Engineer: The target is a Sel1-repeat containing protein from Chondrus crispus, possibly a single domain of it: MVNLGNLLKQGGEGVERDAVRAVALYDRAMAEGNSGNATCNLAMMLRDGAEGVERNAVRAVELFEMDIKERKQSKSMVCLGNMMRDGADGVARDTDRAIQLYEMAVEKDNNAEAVAQLAALQRDRSDGSTRDEGE

The starting design is a 70-residue minibinder: MTEEEVIEYFKKKVEGSPAEDFAYRIMLIKIKKIVREKKERGESTEFTEEDIKELKEYLKLAKREYEKAQ

Here is the predicted structure of the unmutated complex.
């Protein structure tokens, strides 16, 4: 179920991409209590949008939060951190939360992307002039 | 080495570098995680040579990512 959803999401030789079907398979996997991999994959699709799948940042956040709570996946921590760093339609920017999420990912495993994002955010926060824009 | 000794070792190792504060914070996260995991397994909380080697590799990563962000 999740493996077929992944194939339909990406497309491959002999299998045409079908994001709508991928979403449906991920939804069914979650409803049947097999949530971890499907939850993160669905959240990414709703974050980015795809052909036939409207972007829904609010739902993507909810799904990433669910995956973090239930499976503590560092990928979902980083993805949610990126969304909190940037903000999105219906999702207010929250840099402190993004930092917390990246630190959780660093703690969980050797997540190089989380370290990179923390380094970038530390540079921005140590530059106190970022709050005085517009001049 | 105890937790306190490892923290001090890496604090001293990053002292004076441009990445000092950043690297120290990253290292503290990893050091405390290693201790927590050892306690959960019922193992000694002393750091092994393998633990120190892993922490040194993570320090390289933290410094590299800090430098890239500058």
């Amino acid at each position: 179920m999740v493996n077929l959803g992944n194939l339909l999401k990406q497309g491959g030789e002999g299998v045409e991409r079908d994001a709508v079907r991928a979403v449906a398979l991920y939804d069914r996997a979650m409803a049947e209590g097999n949530s971890g991999n499907a939850t993160c994959n669905l959240a990414m699709m709703l974050r980015d949008g795809a052909e036939g799948v409207e972007r829904n940042a609010v739902r993507a956040v909810e799904l990433f939060e669910m995956d973090i709570k239930e499976r503590k996946q560092s990928k979902s921590m980083v993805c949610l951190g990126n969304m909190m760093r940037d903000g999105a339609d219906g999702v207010a920017r929250d840099t402190d939360r993004a930092i917390q999420l990246y630190e959780m990912a660093v703690e969980k495993d050797n997540n190089a992307e989380a370290v990179a994002q923390l380094a970038a955010l530390q540079r921005d926060r140590s530059d106190g002039s970022t709050r005085d824009e517009g001049e | 080495m105890t937790e306190e000794e490892v923290i001090e070792y890496f604090k001293k190792k990053v002292e004076g570098s441009p990445a000092e504060d950043f690297a120290y914070r990253i290292m503290l996260i990893k050091i405390k995680k290693i201790v927590r995991e050892k306690k959960e397994r019922g193992e000694s909380t002393e750091f092994t040579e393998e633990d120190i080697k892993e922490l040194k590799e993570y320090l390289k990563l933290a410094k590299r990512e800090y430098e890239k962000a500058q």

Where do they meet?

Analyst: On the target's helices from Ile99 to Arg123 and the loop carrying Asn110. Target Val106, Ala112, Val115, Leu118 and Ala119 form a nonpolar patch, bordered by acidic Glu103 and Glu107 and by Gln122 and Arg123. The binder covers it with its second helix, including positions 22 to 36, and its third, including 54 to 69. Every complex here is a model, so every binding outcome is a prediction rather than a measurement.

Engineer: What does p.Tyr58Phe do to the binder?

Analyst: The design ranks far higher and becomes the current lead. Without its hydroxyl, the ring still rests against target Val106 and Asn110 and now reaches Val115, as does binder Ile26. A wholly nonpolar ring probably suits these valines better.

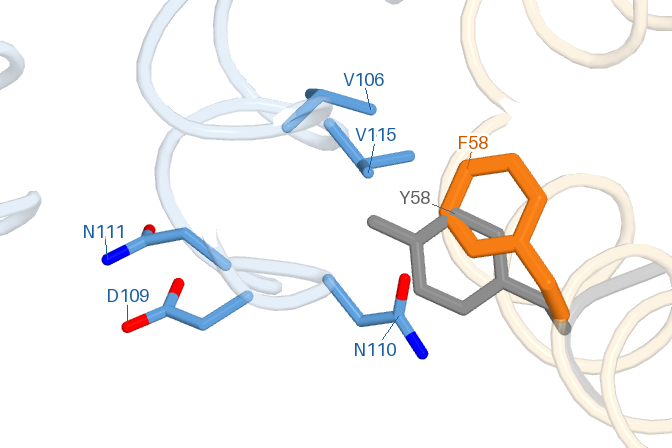
Position 58 in p.Tyr58Phe, with the old side chain gray, the new one orange, and target residues including Val106, Asn110 and Val115 blue. Dashes in these pictures mark polar contacts in a single prediction; a bond that most other predictions lack is treated as absent in the text.

Engineer: And p.Phe22Met with p.Arg36Trp and p.Leu61Ile?

Analyst: Computed binding goes down sharply. In the current lead, Phe22 lies across target Val115, Leu118, Ala119 and Gln122, Arg36 forms a salt bridge with target Glu107, and Leu61 meets target Asn110 and Ala112. The variant has no reliable placement, and the mutations' effects cannot be separated.

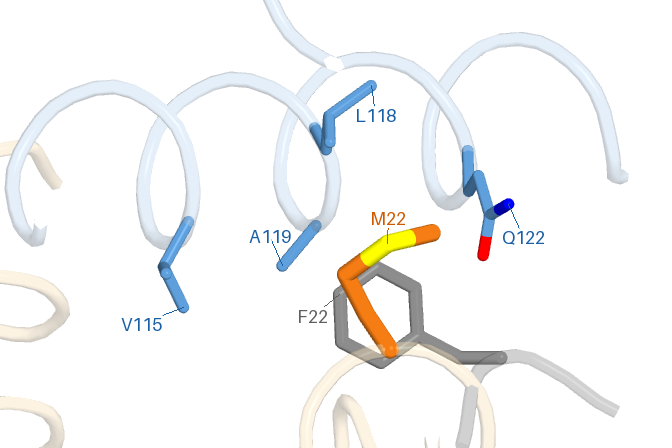
The p.Phe22Met mutation beside target Val115, Leu118, Ala119 and Gln122.

Engineer: What about p.Arg25Leu and p.Lys33Pro?

Analyst: The pair is predicted to be strongly deleterious, leaving the binding mode uncertain. Leucine cannot make Arg25's hydrogen bond to target Gln122, and proline cannot make Lys33's to the backbone of target Glu107 and Lys108. Proline may also distort the second helix.

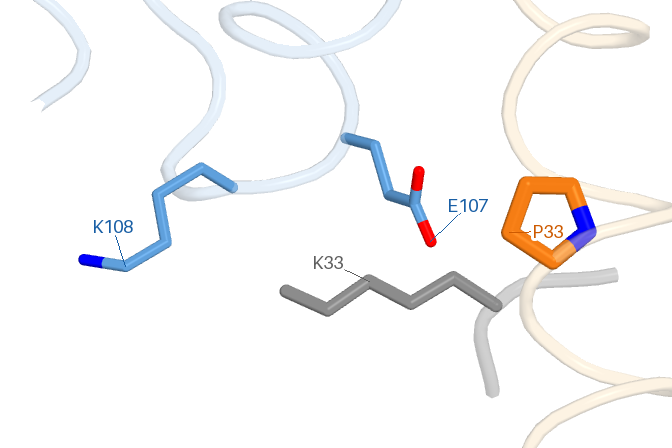
The p.Lys33Pro mutation with target Glu107 and Lys108.

Engineer: How do p.Ser17Glu, p.Ile29Tyr and p.Glu65Ala fare together?

Analyst: They rank far lower, with no dependable docking. Ser17 sits in a loop without lasting target contact, whereas Ile29 leans on target Glu103 and Glu107, and Glu65 on target Val115 and Ala116. Added bulk at 29 or lost reach at 65 could be responsible.

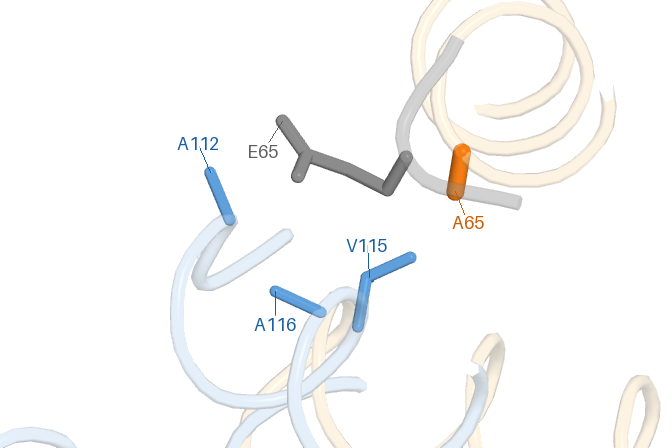
The p.Glu65Ala mutation, overlaid on the earlier design's pose, near target Ala112, Val115 and Ala116.

Engineer: Suppose the design carries p.Phe22Trp, p.Arg25Asn and p.Lys33His.

Analyst: The modelled interface deteriorates. Trp22, though larger, loses target Leu118. The short Asn25 gives up the bond to target Gln122, and His33 bonds to the backbone of target Glu107 but no longer Lys108. Binder Ile26 also leaves target Val106. Any of these losses might contribute.

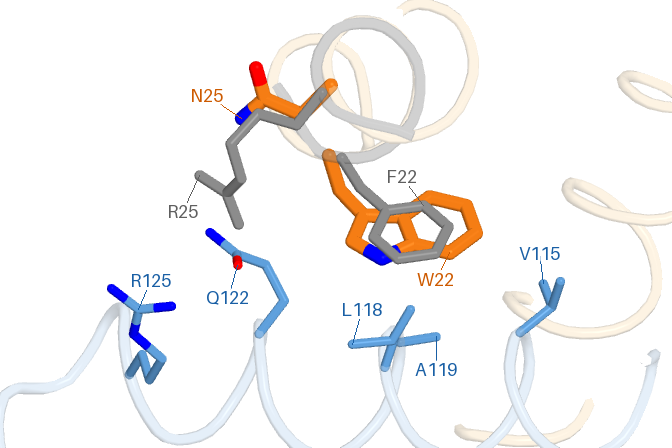
The p.Phe22Trp and p.Arg25Asn mutations with target Val115, Leu118, Ala119, Gln122 and Arg125.

Engineer: What comes of p.Phe22Tyr plus p.Ile29Phe?

Analyst: That is expected to be a much weaker binder, and its position on the target is unresolved. Tyrosine brings a hydroxyl to the largely nonpolar patch around target Leu118, while phenylalanine puts a broad ring where Ile29 meets target Glu103 and Glu107. Either could fit poorly.

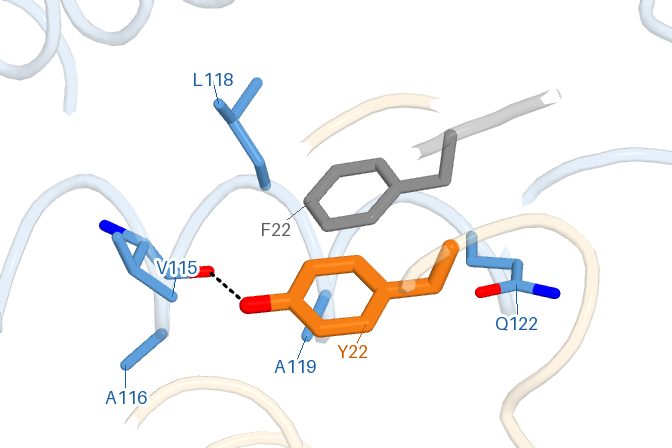
The p.Phe22Tyr mutation among target Val115, Ala116, Leu118, Ala119 and Gln122.

Engineer: And p.Ile26Asp alone?

Analyst: Computed binding falls steeply, and no convincing arrangement emerges. Ile26 sits against target Val106 and Val115. Aspartate there would probably have to shed water and bury a charge with nothing to balance it.

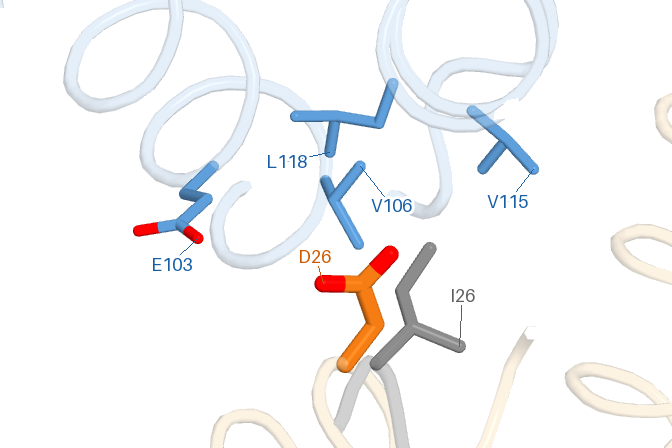
The p.Ile26Asp mutation, overlaid on the earlier design's pose, with target Glu103, Val106, Val115 and Leu118.

Engineer: Next is p.Lys33Arg with p.Phe58Leu and p.Tyr66Trp.

Analyst: This combination is predicted to be beneficial and becomes the current lead. Tyr66 met target Ala119, and the larger Trp66 extends to Gln122 and Arg123 too. Arg33 stays against target Glu107 without the backbone bonds, and Leu58 keeps target Val106 and Asn110 but releases Val115. Binder Ile26 loses both valines, and Lys30 no longer presses against Val106. Tryptophan's wider coverage plausibly outweighs these losses, though no design isolates it.

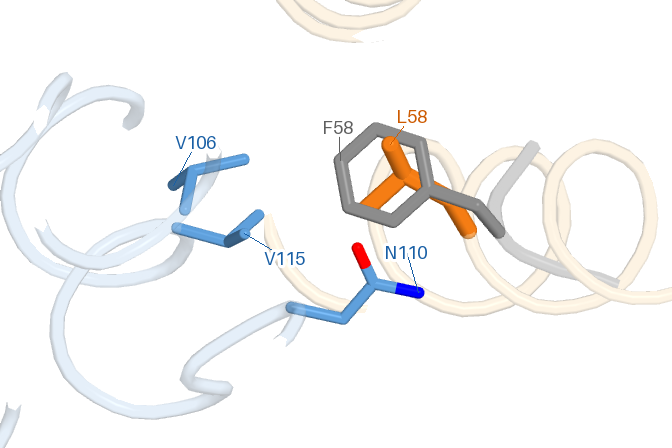
The p.Phe58Leu mutation facing target Val106, Asn110 and Val115.

Engineer: What happens with p.Glu65Tyr and p.Gln70Lys?

Analyst: The design ranks far lower. Tyr65 keeps Glu65's contacts with target Val115 and Ala116 and adds Ala112, while Lys70, like the glutamine, only grazes target Arg123. The contacts don't explain the drop, although both mutations make the binder more positive near that arginine.

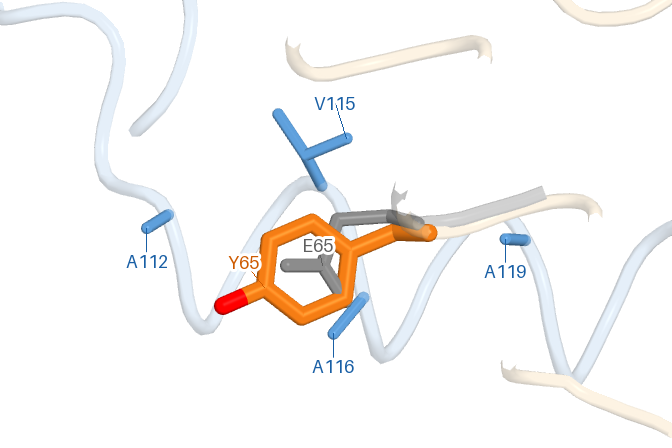
The p.Glu65Tyr mutation alongside target Ala112, Val115, Ala116 and Ala119.

Engineer: How about p.Ile29Leu and p.Arg33Lys?

Analyst: Computed binding goes up, making this the current lead. Leu29 retains target Glu103 and Glu107 and adds Val106, perhaps because leucine branches farther from the backbone than isoleucine. The restored Lys33 regains a hydrogen bond to the Glu107 backbone. Either or both may help.

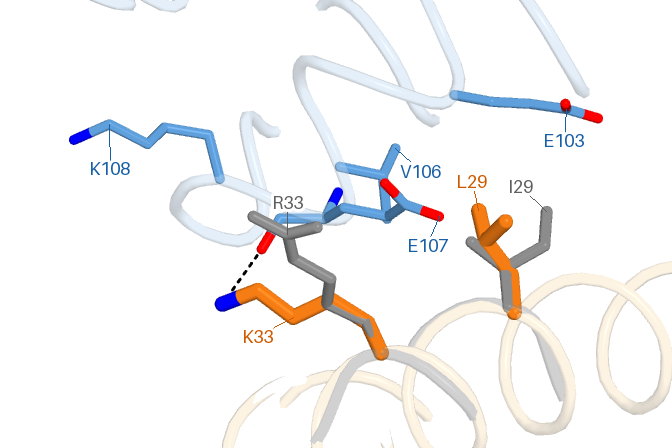
The p.Ile29Leu and p.Arg33Lys mutations with target Glu103, Val106, Glu107 and Lys108.

Engineer: What does p.Leu58Met do?

Analyst: It is expected to give a weaker binder. Methionine keeps target Asn110 but loses Val106, which tyrosine, phenylalanine and leucine all reach. A flexible, unbranched chain seems to fill this spot less well.

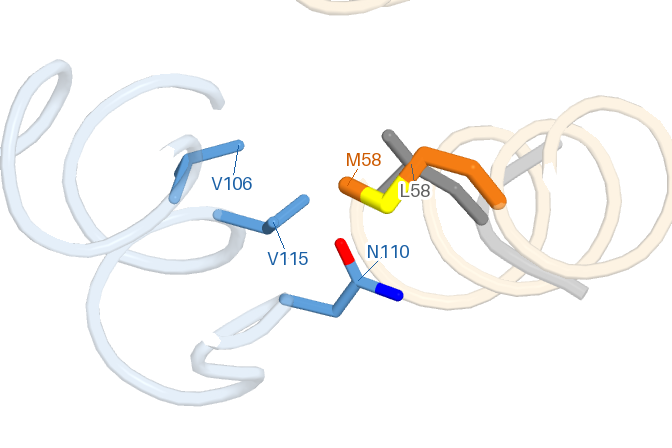
The p.Leu58Met mutation near target Val106, Asn110 and Val115.

Engineer: And p.Lys30Gly?

Analyst: It is predicted to be neutral, so the current lead stays. Lys30 hydrogen-bonds to target Asn110 and the backbone of Val106 and Glu107, whereas glycine merely brushes Asn110. Target Glu107 also loses Leu29, the Lys33 bond and the Arg36 salt bridge. New contacts may compensate: binder Lys32 meets Glu107, and Lys33 meets target Lys108 and Asp109.

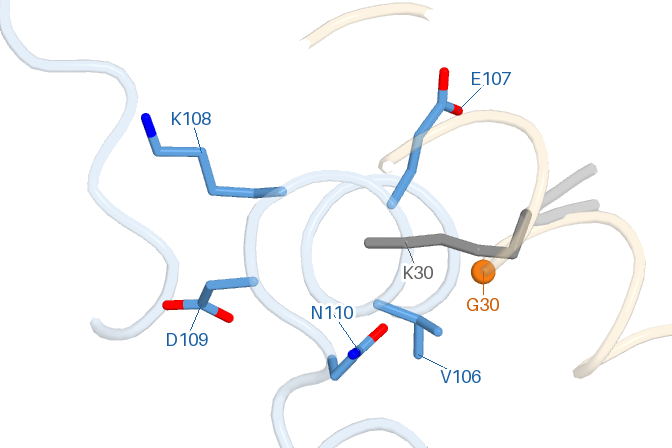
The p.Lys30Gly mutation beside target Val106 through Asn110.

Engineer: Where do p.Phe22Val, p.Arg25Lys and p.Gln70Ile leave the design?

Analyst: Far lower in rank, without a trustworthy placement. Valine is probably too short to cover Phe22's patch from target Val115 to Gln122. Arg25's links to target Glu103 and Gln122 are also at stake, while Gln70 has little contact to lose. The cause isn't isolated.

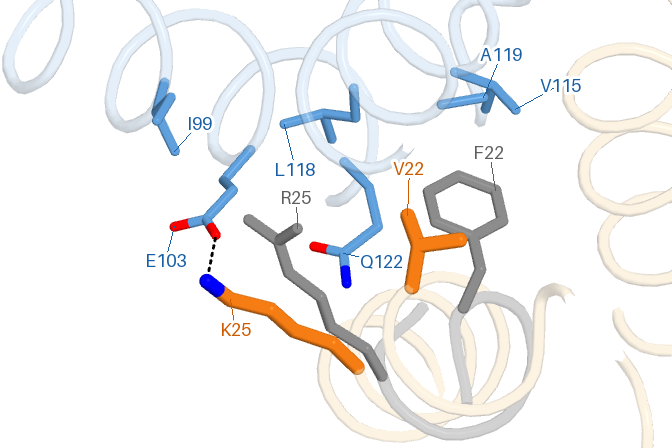
The p.Phe22Val and p.Arg25Lys mutations with target Glu103, Val115, Leu118, Ala119 and Gln122.

Engineer: What if p.Phe22Val comes with p.Glu54Tyr?

Analyst: Computed binding drops a long way, and the docking is again uncertain. Glu54 only skims target Asn110, so the shared loss of the Phe22 ring is the likelier cause, though the tyrosine could contribute.

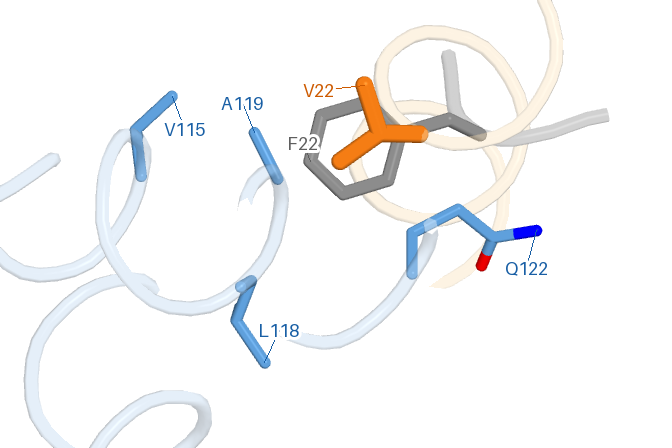
The p.Phe22Val mutation opposite target Val115, Leu118, Ala119 and Gln122.

Engineer: How does p.Lys30Arg compare?

Analyst: The modelled interface deteriorates. Arginine keeps the bond to the target Glu107 backbone but loses those to Val106 and Asn110. Binder Arg25 also loses its bond to target Gln122, Lys33 its bond to Glu107, and Leu29 its contact with Val106. Since glycine is tolerated, the bulkier tip may be unsettling its neighbours.

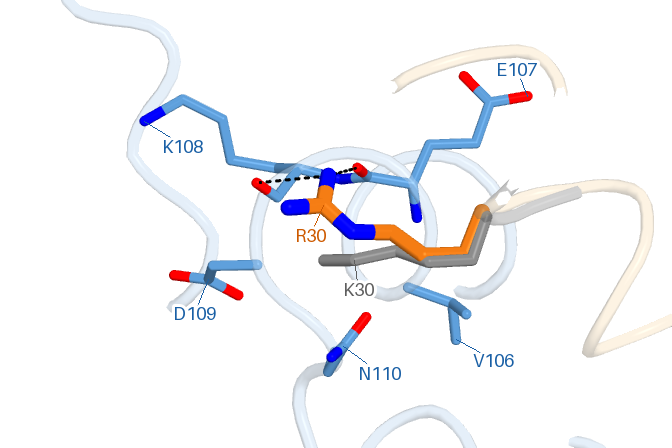
The p.Lys30Arg mutation, with the old binder overlaid on the new pose, near target Val106 through Asn110.

Engineer: And p.Lys30Ala, p.Arg36Ala and p.Glu54Asp together?

Analyst: A much weaker binder is expected. Ala30 gives up lysine's hydrogen bonds and just skims target Asn110, Ala36 loses the salt bridge to target Glu107, and Asp54 drifts clear of Asn110. The glycine design loses similar bonds at no evident cost, but it gains replacement contacts, which this one lacks.

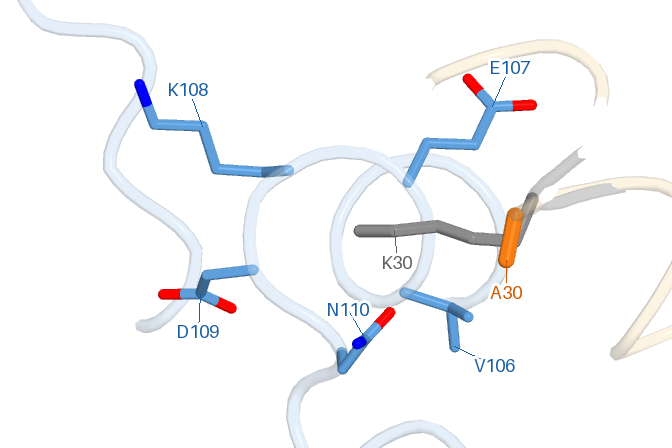
The p.Lys30Ala mutation with target Val106 through Asn110.

Engineer: What about p.Arg25Lys by itself?

Analyst: The design ranks about level and is not carried forward. Lysine loses the salt bridge to target Glu103 and the bond to Gln122, and lies near the like-charged target Arg125. Those links appear dispensable, which casts more suspicion on Val22 in the earlier design containing both mutations.

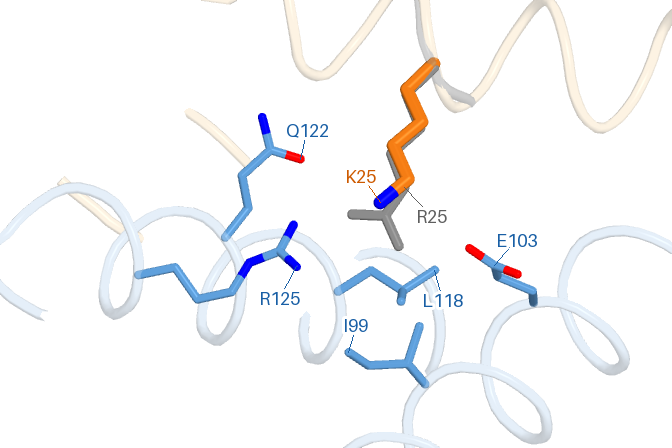
The p.Arg25Lys mutation among target Ile99, Glu103, Leu118, Gln122 and Arg125.

Engineer: And p.Arg36Glu?

Analyst: Computed binding holds about steady, and the current lead remains. Reversing the charge removes the salt bridge to target Glu107, and binder Lys33 loses its backbone bond there. At the rim of the interface, water may largely replace these interactions.

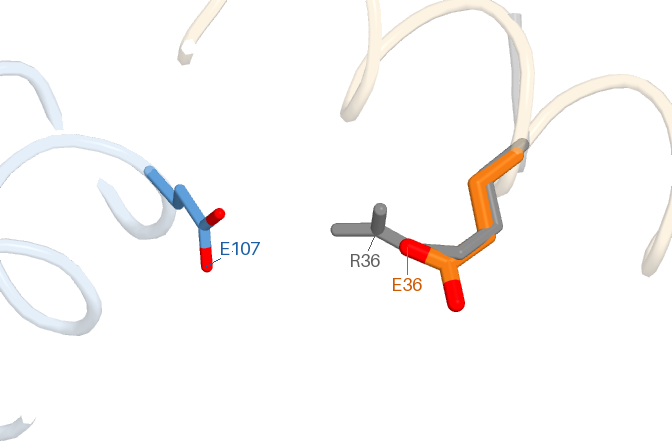
The p.Arg36Glu mutation and target Glu107.

Engineer: Which design is best overall?

Analyst: The one with p.Ile29Leu, p.Tyr58Leu and p.Tyr66Trp relative to the start. It ranks far higher than the starting design, and its interface is predicted with confidence: MTEEEVIEYFKKKVEGSPAEDFAYRIMLLKIKKIVREKKERGESTEFTEEDIKELKELLKLAKREWEKAQ

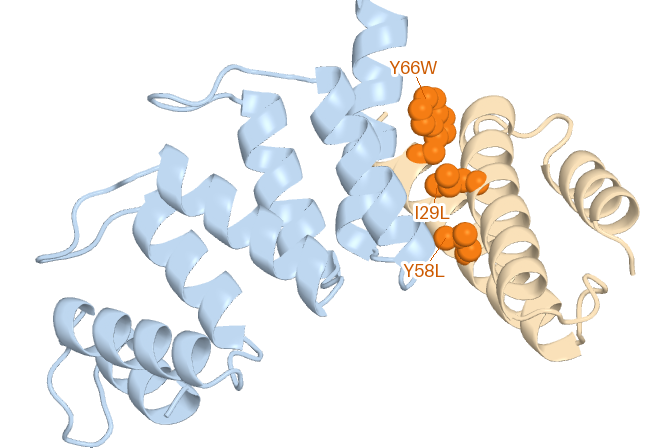
The whole final complex, with the target pale blue, the binder pale orange, and side chains that differ from the start as orange spheres.

Engineer: So what does this target want from a binder?

Analyst: The predictions favor close nonpolar coverage of its helices. That means phenylalanine at binder position 22 over target Val115, Leu118 and Ala119, isoleucine at 26, leucine at 29, and leucine or phenylalanine at 58 against target Val106. The best design also has Trp66 spanning target Ala119 to Arg123, with Leu61, Glu65 and Ala69 completing the third helix's contact face. Lysines at 30 and 33 suit the target backbone around Glu107, although glycine is tolerated at 30. The salt bridges from Arg25 and Arg36 each seem expendable.

The predictions argue against aspartate at 26, arginine at 30, and methionine or tyrosine at 58. Replacing Phe22 or Glu65, or introducing a ring at 29 or proline at 33, also looks unfavorable, though those mutations appear only in combinations.